# Mutating an antibody Fv against a maltogenic amylase-like C-terminal domain

The target is the maltogenic amylase-like C-terminal domain-containing protein from Thermobifida cellulosilytica.

Target sequence: MIGVRREHPAFGVGDYTELDSSNPSVLAFARRHATPEGEDVVVCVNNLSRFPQPVEVRLPAREGDVPVELTGGVAFPAVGEQALYRLTLPGYGFYWFAIRSSEVTP

Starting Fv, with the heavy and light chains each numbered sequentially: VH: EVQLVQSGAEVKKPGSSVKVSCKASGYTYDFRLMHWVRQAPGQGLEWIGYIVIFVNKAKYAQKFQGRVTLTSDKSTSTAYMELSSLRSEDTAVYYCARRDDDDPDKLVWGQGTTVTVSS VL: DIQMTQSPSSLSASVGDRVTITCRASEHVSIYVSWYQQKPGKVPKLLIYNADNLEEGVPSRFSGSGSGTDFTLTISSLQPEDVATYYCQHDYSLTLTFGQGTRLEIK

Backbone model:
Amino acid sequence: MIGVRREHPAFGVGDYTELDSSNPSVLAFARRHATPEGEDVVVCVNNLSRFPQPVEVRLPAREGDVPVELTGGVAFPAVGEQALYRLTLPGYGFYWFAIRSSEVTP
Amino acid sequence: EVQLVQSGAEVKKPGSSVKVSCKASGYTYDFRLMHWVRQAPGQGLEWIGYIVIFVNKAKYAQKFQGRVTLTSDKSTSTAYMELSSLRSEDTAVYYCARRDDDDPDKLVWGQGTTVTVSS
Amino acid sequence: DIQMTQSPSSLSASVGDRVTITCRASEHVSIYVSWYQQKPGKVPKLLIYNADNLEEGVPSRFSGSGSGTDFTLTISSLQPEDVATYYCQHDYSLTLTFGQGTRLEIK
């Protein structure tokens, strides 16, 4: 986690916005940081309880954007319509995502 | 290891307010719950509420709703507990407590802050 | 809200005795009960977590058991330094809930 904070500017210095979460035990928020290339966005989804918790979160993303989980560098399924994103978190677990565009360049 | 360091003892008059601080130091995940607990002399331990420091989001025990305010300063990893309209029965040691980063089944406790309410 | 009720409220025993303190939750809390020892003027000291896990540095004469609603702290052979108030606590939900405490004294 500390390594993720050092390597991703939005995590340490960006603006904070709480996100809509379908589960009161799951806290979701985003940090945003403007960069020369656009905007650096990190989404944090945190299970505050000891029990596995499902959640639906409205991500600050467009359809087709790809969340990349920062601890392991793993791409997650692309964001669907209305930016609703379903996850299940282990007890006390969390996901921190960088949001990447899925647009293909020539 | 996480350490919790609280502000010093306070002597207050009835009707006033007190604000106790709790600074987390070392390696921390600021999205863990920071709990506040008190213990009056000769009494048991009583949960007041919790705050998530990073997002300044709090929940309160029903007994304290309306009199306690939990806030935070994420830049210093510090939580604050303010109790208003103090009464003599608010005389107690006030503790912060937070789950350990590496073993979240355990709580780490601050050293306690004695608040004395007397006329 | 899930309440924790300890028994007995106070207890007097001799050095070497087996001491048992019980705690009952008003609703199920699985194994998520901790036991604390508190001496006058000191912060609570964790003894047992998750019902039966002994905290590092705690003497092996302390043990815990139980699940669901009924939990027990046992001191297999009481020592003079065990004079204290003992608390059970659950954190099954996001809150912390403590029992009312059991004062333990030496005869």
């Amino acid at each position: 986690m500390i390594g993720v904070r050092r390597e991703h500017p939005a995590f340490g210095v960006g603006d904070y916005t709480e996100l809509d979460s379908s589960n009161p035990s799951v806290l979701a928020f985003a940090r945003r940081h403007a960069t020369p290339e656009g905007e650096d966005v990190v989404v944090c989804v945190n299970n505050l309880s000891r029990f596995p918790q499902p959640v639906e979160v409205r991500l600050p993303a467009r359809e087709g954007d790809v969340p990349v989980e920062l601890t392991g560098g793993v791409a997650f399924p692309a964001v669907g319509e209305q930016a609703l994103y379903r996850l299940t978190l282990p007890g006390y677990g969390f996901y921190w995502f960088a949001i990447r565009s899925s647009e293909v360049t020539p | 290891e996480v350490q919790l360091v609280q502000s010093g003892a306070e002597v207050k008059k009835p009707g006033s307010s007190v604000k106790v601080s709790c600074k987390a130091s070392g390696y921390t995940y600021d999205f863990r719950l920071m709990h506040w607990v008190r213990q009056a002399p000769g009494q048991g331990l009583e949960w007041i509420g919790y705050i998530v420091i990073f997002v300044n989001k709090a929940k309160y025990a029903q007994k304290f709703q309306g009199r306690v305010t939990l806030t935070s300063d994420k830049s210093t990893s510090t939580a604050y507990m303010e109790l208003s309209s103090l009464r003599s029965e608010d005389t107690a040691v006030y503790y912060c407590a937070r789950r350990d980063d590496d073993d979240p089944d355990k709580l780490v406790w601050g050293q306690g802050t004695t608040v004395t309410v007397s006329s | 809200d899930i309440q924790m009720t300890q028994s007995p409220s106070s207890l007097s025993a001799s050095v070497g005795d087996r001491v048992t303190i019980t705690c009952r939750a008003s609703e199920h809390v699985s194994i998520y009960v901790s036991w604390y020892q508190q001496k006058p003027g000191k912060v609570p000291k964790l003894l047992i977590y998750n019902a039966d896990n002994l905290e590092e540095g705690v003497p092996s004469r302390f043990s815990g058991s139980g699940s669901g609603t009924d939990f027990t702290l046992t001191i297999s052979s009481l020592q003079p330094e065990d004079v204290a108030t003992y608390y059970c606590q659950h954190d099954y939900s996001l809150t912390l809930t403590f029992g009312q405490g059991t004062r333990l004294e030496i005869k």

All structures and effects described here come from a prediction model rather than from measurement, so real binding may differ.

Step 1. We begin with light Y32M, in CDR-L1, where the tyrosine rests against target R50 and F51. Predicted affinity increases, and this variant becomes the parent sequence, the one we build on and compare against. The methionine keeps only F51, while heavy R99 now meets target R50 and heavy K57 reaches target L27. A slimmer, flexible side chain may let the surrounding interface settle more closely.

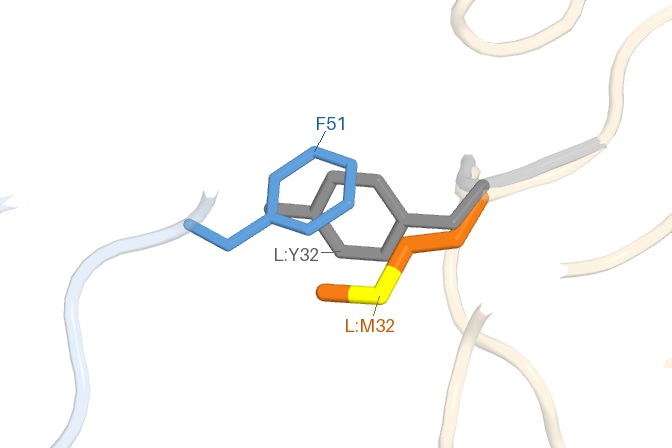
Light Y32M beside target F51, with the old binder laid onto the new pose; the old side chain is gray, the new one orange and the target blue. In every panel, a dashed line is a polar contact in that particular model; the text follows the consensus of the predictions, so the two can differ.

Step 2. Next comes heavy Y27G + R32E, in CDR-H1. Y27 has no lasting contact, and R32 lies against target Y92. Predicted affinity is essentially unchanged, so the parent sequence stays. Glutamate still touches Y92, which suggests that this contact does not require a positive charge. Heavy V52 loses target L48 and heavy K57 loses target L27, at no evident net cost.

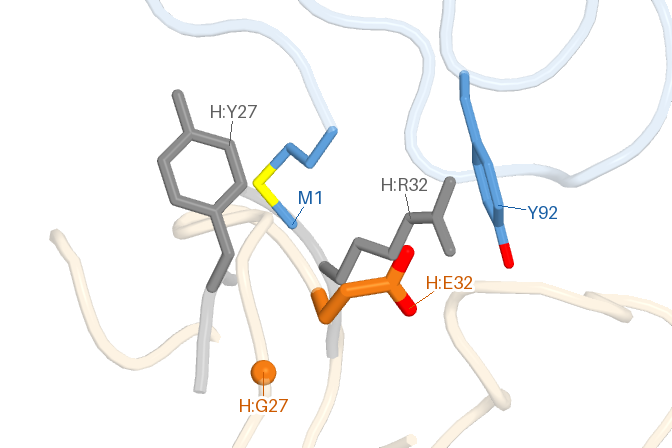
Heavy Y27G + R32E with target M1 and Y92.

Step 3. Heavy F54Y + light S34E changes a CDR-H2 ring that contacts target F11 and a CDR-L1 serine that grazes target R50. The pair is predicted to impair binding, and we drop it. The tyrosine meets target R5 and F29 and hydrogen-bonds to the F11 backbone, while the glutamate forms a salt bridge with R50. Heavy Y29 gains target M1, and heavy K57 loses target L27. These mostly attractive contacts do not explain the result, though burying polar groups can cost more than their bonds repay.

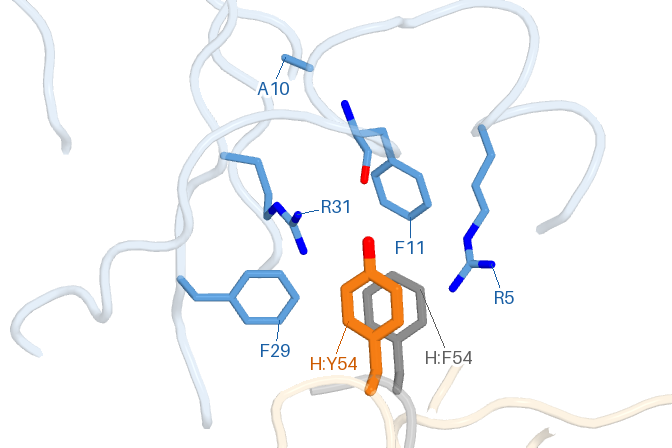
Heavy F54Y among target R5, A10, F11, F29 and R31.

Step 4. Light N50R replaces a CDR-L2 asparagine that just brushes target R50 and F51. Predicted affinity decreases sharply, and the parent sequence stands. The variant cannot be placed reliably on the target, so we have no new contacts to read. A long, positive side chain may crowd and repel target R50.

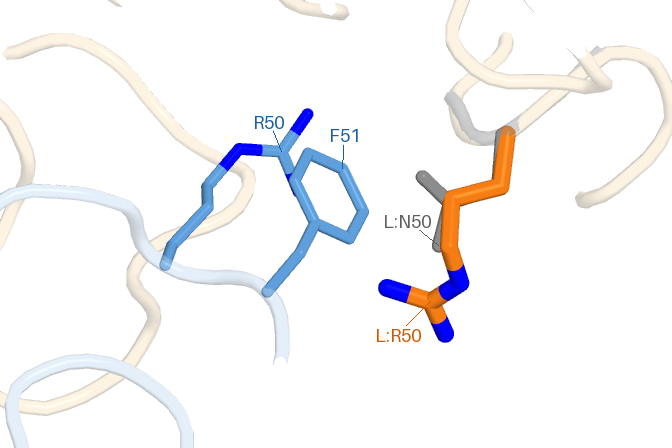
Light N50R, laid onto the earlier design's pose, near target R50 and F51.

Step 5. Now take heavy F54G + light M32Y + light S93T. The phenylalanine touches target F11, the methionine touches target F51, and the CDR-L3 serine has no regular partner. Together, these mutations are predicted to impair binding severely, and none is kept. No dependable pose emerges. Undoing step 1 plausibly contributes, as might a looser CDR-H2, but we cannot separate the effects.

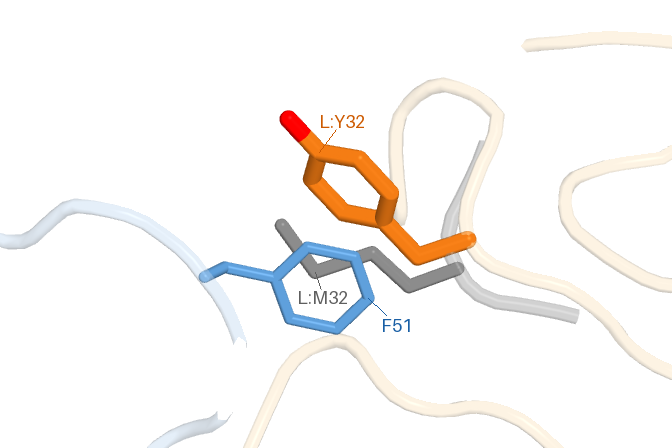
Light M32Y, laid onto the earlier design's pose, beside target F51.

Step 6. In heavy Y27R + light D91E, the tyrosine starts without a stable contact, while the CDR-L3 aspartate forms a salt bridge with target R50. Predicted affinity decreases, so we keep the parent sequence. The new binding geometry is uncertain. Glutamate preserves the charge but adds length, which may misalign the salt bridge; the new arginine could also be responsible.

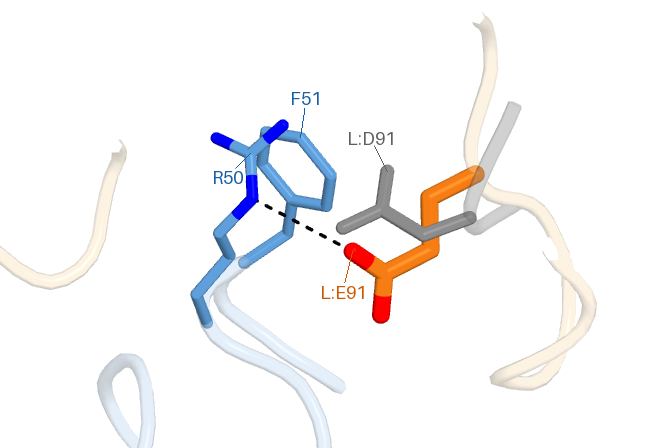
Light D91E with target R50 and F51.

Step 7. Light M32W + D91Q alters the methionine against target F51 and the aspartate paired with target R50. This combination is predicted to impair binding and is set aside. Again the placement is too uncertain to give contacts. Glutamine lacks the charge for a salt bridge, and tryptophan may be too bulky where methionine already outperforms tyrosine.

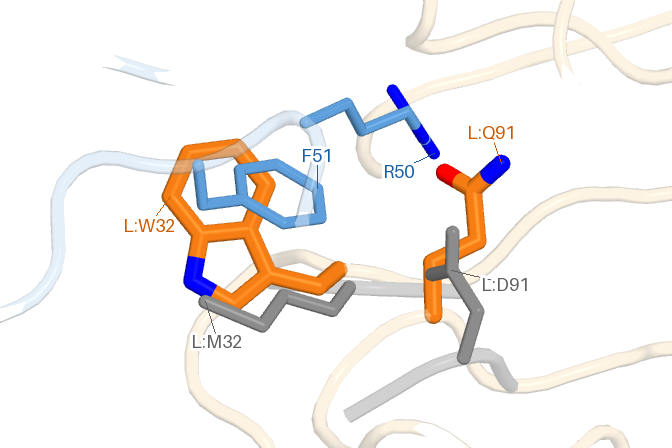
Light M32W + D91Q, laid onto the earlier design's pose, near target R50 and F51.

Step 8. We turn to CDR-H3 with heavy R99P + P104K. Both original residues contact target R50 and Y92, and R99 holds its positive charge close to that of R50. Predicted affinity increases, and both mutations enter the parent sequence. The new residues both touch Y92, and K104 hydrogen-bonds to the backbone of target G91. Relief of charge repulsion is a likely contributor, although the new bond or an altered loop shape could matter as much.

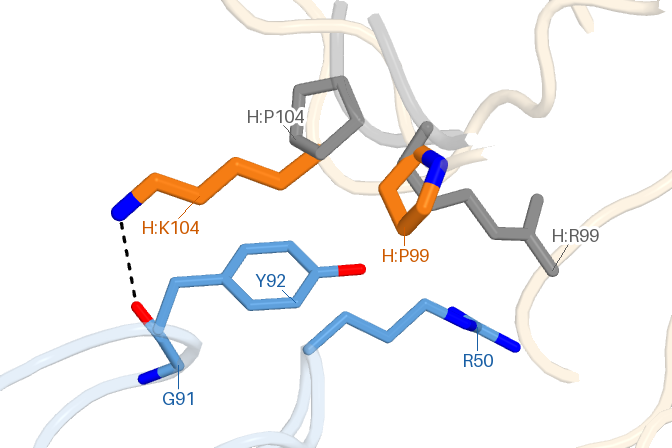
Heavy R99P + P104K with target R50, G91 and Y92.

Step 9. Heavy F54L exchanges the ring against target F11 for a smaller hydrophobic side chain. Predicted affinity holds about level, and the parent sequence retains phenylalanine. Leucine only skims target R31, so the F11 contact appears to be worth little in this pose.

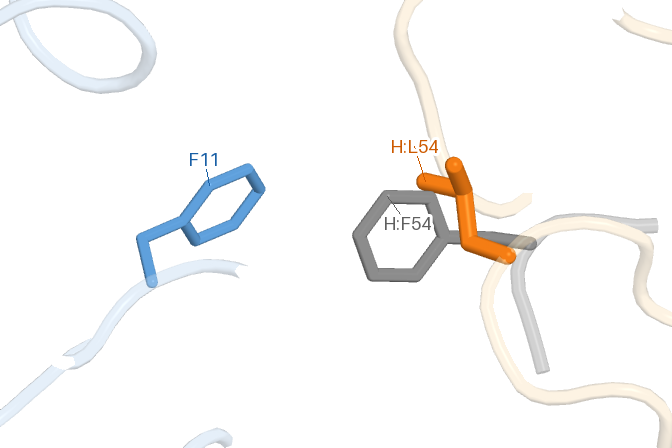
Heavy F54L near target F11.

Step 10. Heavy K104R replaces the lysine that bonds to the target G91 backbone and leans on target Y92. There is no appreciable change in predicted affinity, and lysine stays. Arginine reproduces both contacts, suggesting that either long hydrogen-bond donor serves here.

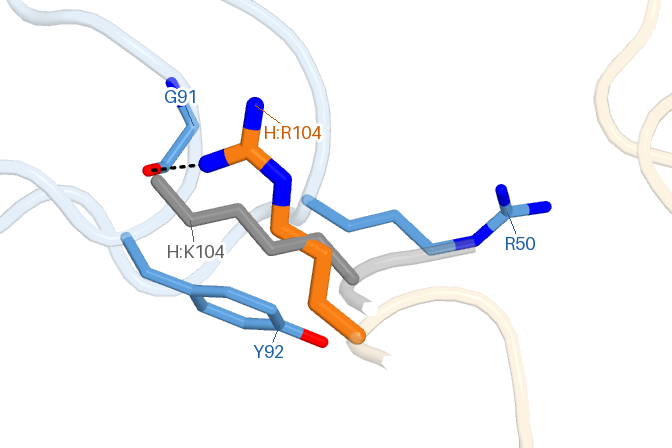
Heavy K104R with target R50, G91 and Y92.

Step 11. Consider heavy F54L + light S30D + light S93D. The phenylalanine contacts target F11, while the serines, in CDR-L1 and CDR-L3, have no persistent partners. The set is predicted to improve binding, and we carry all three forward. None of the new residues holds a steady contact, so the contacts offer no explanation. Because F54L alone is neutral in step 9, the aspartates probably contribute, perhaps through longer-range attraction to target R50.

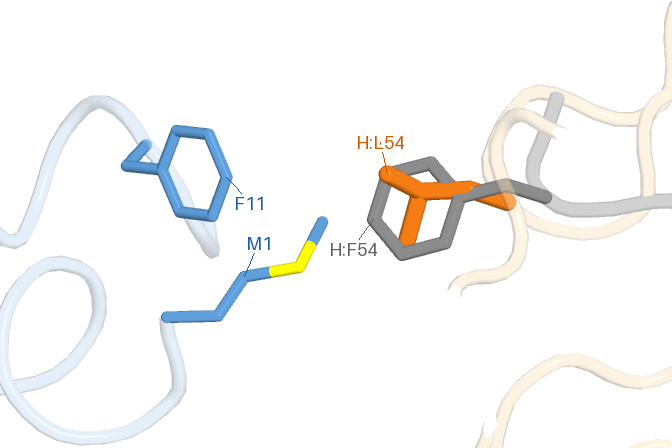
Heavy F54L with target M1 and F11.

Step 12. Heavy K57Y + light N50Y changes a CDR-H2 lysine that forms a salt bridge with target E18 and an asparagine that now hydrogen-bonds to target R50. Predicted affinity decreases steeply, and we discard the pair. Heavy Y57 lies against target L27, and light Y50 against target F51. Aromatic packing apparently fails to replace the polar interactions, though we cannot say which mutation costs more.

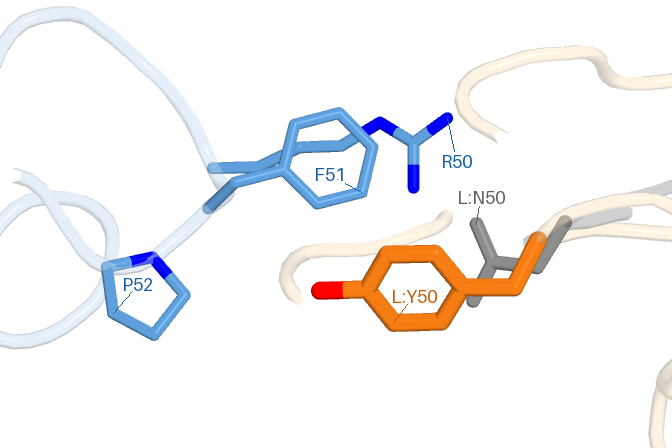
Light N50Y beside target R50, F51 and P52.

Step 13. Heavy D100P changes a CDR-H3 aspartate that makes no sustained contact with the target. The mutation is predicted to improve binding and joins the parent sequence. Proline has no steady partner either, but the pose shifts. Heavy Y27 reaches target I2, heavy D30 forms a salt bridge with target R5, and the heavy F31 backbone hydrogen-bonds to target N46. Heavy K104 gives up target Y92. The effect seems indirect: stiffening the loop or removing its charge may favor an orientation that seats CDR-H1 better.

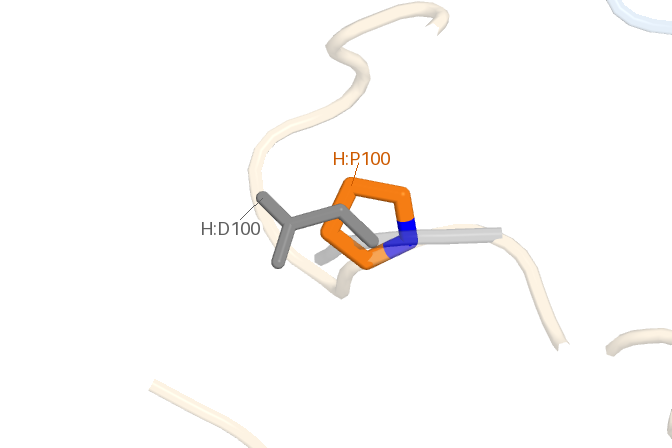
Heavy D100P, with the old binder laid onto the new pose and no target residue close enough to draw.

Step 14. We follow with heavy L54P + D103Y. In the shifted pose, L54 nestles among target Y16, F29 and W96, and D103, in CDR-H3, touches target Y92. Predicted affinity decreases greatly, leaving the parent sequence in place. Neither new residue maintains a contact. Heavy Y29 also loses target M1, and heavy F31 loses both target F94 and its bond to target N46. Losing the leucine's packing, distorting CDR-H2 or adding bulk to CDR-H3 could each unseat CDR-H1.

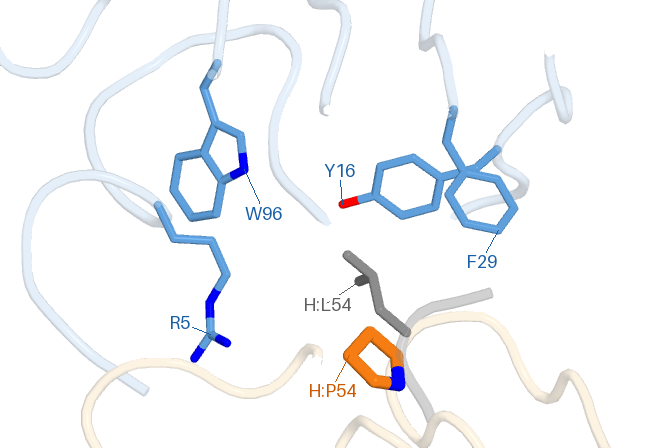
Heavy L54P with target R5, Y16, F29 and W96.

Step 15. In heavy Y27N + light N50S, the tyrosine starts against target I2, while the asparagine hydrogen-bonds to target R50 and touches target F51. These mutations are predicted to impair binding strongly and are not kept. Serine preserves the R50 bond but loses F51, and heavy N27 finds no stable partner. Heavy Y29 moves from target M1 to R5, while the heavy D30 salt bridge and heavy F31 backbone bond disappear. Y27, seemingly dispensable in step 2, may help anchor the shifted pose, although the serine could share the blame.

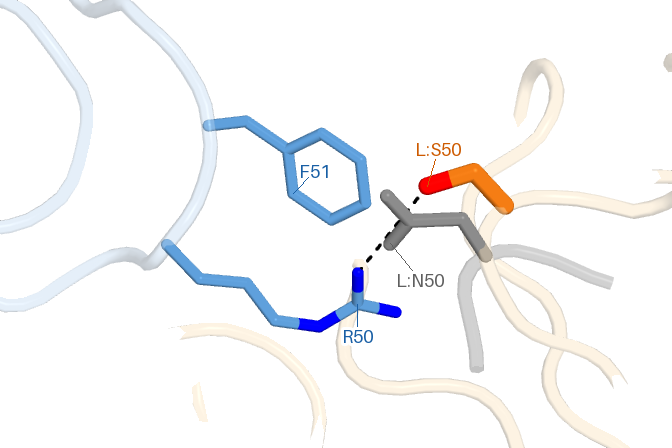
Light N50S beside target R50 and F51.

Step 16. Heavy L54Y replaces the leucine lying among target Y16, F29 and W96. Predicted affinity decreases, so leucine remains. Tyrosine keeps only F29, and heavy Y29 and F31 lose the same contacts as in step 14. This single mutation ties position 54 to the seating of CDR-H1, probably because the larger, more polar ring fits this patch poorly.

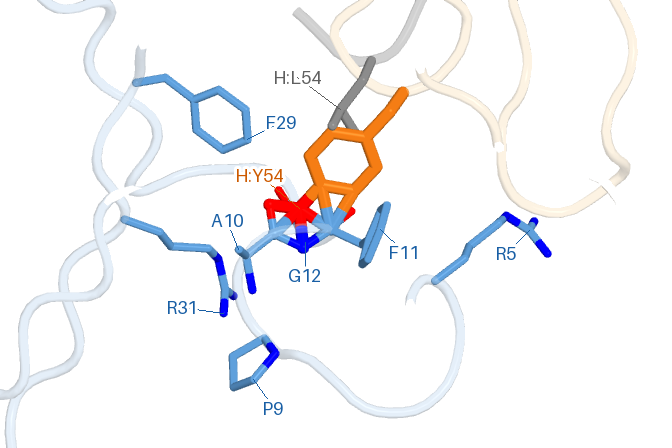
Heavy L54Y among target R5, P9, A10, F11, G12, F29 and R31.

The best design overall is the parent sequence from step 13, with a predicted affinity far above that of the start and a confidently modelled interface. It carries heavy F54L + R99P + D100P + P104K and light S30D + Y32M + S93D.

Final sequence: VH: EVQLVQSGAEVKKPGSSVKVSCKASGYTYDFRLMHWVRQAPGQGLEWIGYIVILVNKAKYAQKFQGRVTLTSDKSTSTAYMELSSLRSEDTAVYYCARPPDDDKDKLVWGQGTTVTVSS VL: DIQMTQSPSSLSASVGDRVTITCRASEHVDIMVSWYQQKPGKVPKLLIYNADNLEEGVPSRFSGSGSGTDFTLTISSLQPEDVATYYCQHDYDLTLTFGQGTRLEIK

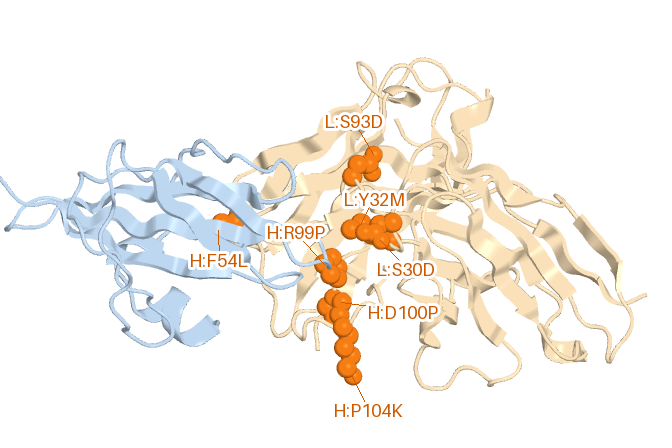
The whole final complex, with the target pale blue, the binder pale orange and the side chains that differ from the start as orange spheres.

So what does this target want from a binder? Around target R50, the predictions favor acidic and small polar partners: light D91 and heavy D105 for salt bridges, and light S34 and N50 for hydrogen bonds. Target F51 takes hydrophobic contact from light I31 and M32, with methionine preferred to tyrosine. Target Y92 is met by heavy R32, P99 and D103, and proline at heavy 100 appears to support the pose indirectly.

Across the hydrophobic surface, the predictions favor a design with aromatic heavy F31 against target F94 and W96, aliphatic heavy L54 and V55 against target Y16 and F29, and heavy L33 and light L94 against target L48. Heavy Y27 and Y29 cover target I2 and M1, while heavy D30 and K57 pair with target R5 and E18. Several of these binder positions are never varied, so their roles rest on the modelled structure alone.

The predictions argue against positive charge beside target R50 and against tyrosine at heavy 54. With less certainty, because the mutations mostly come in combination, they also discourage glycine or proline at heavy 54 and replacing light N50, light D91, heavy K57 or, in the final pose, heavy Y27.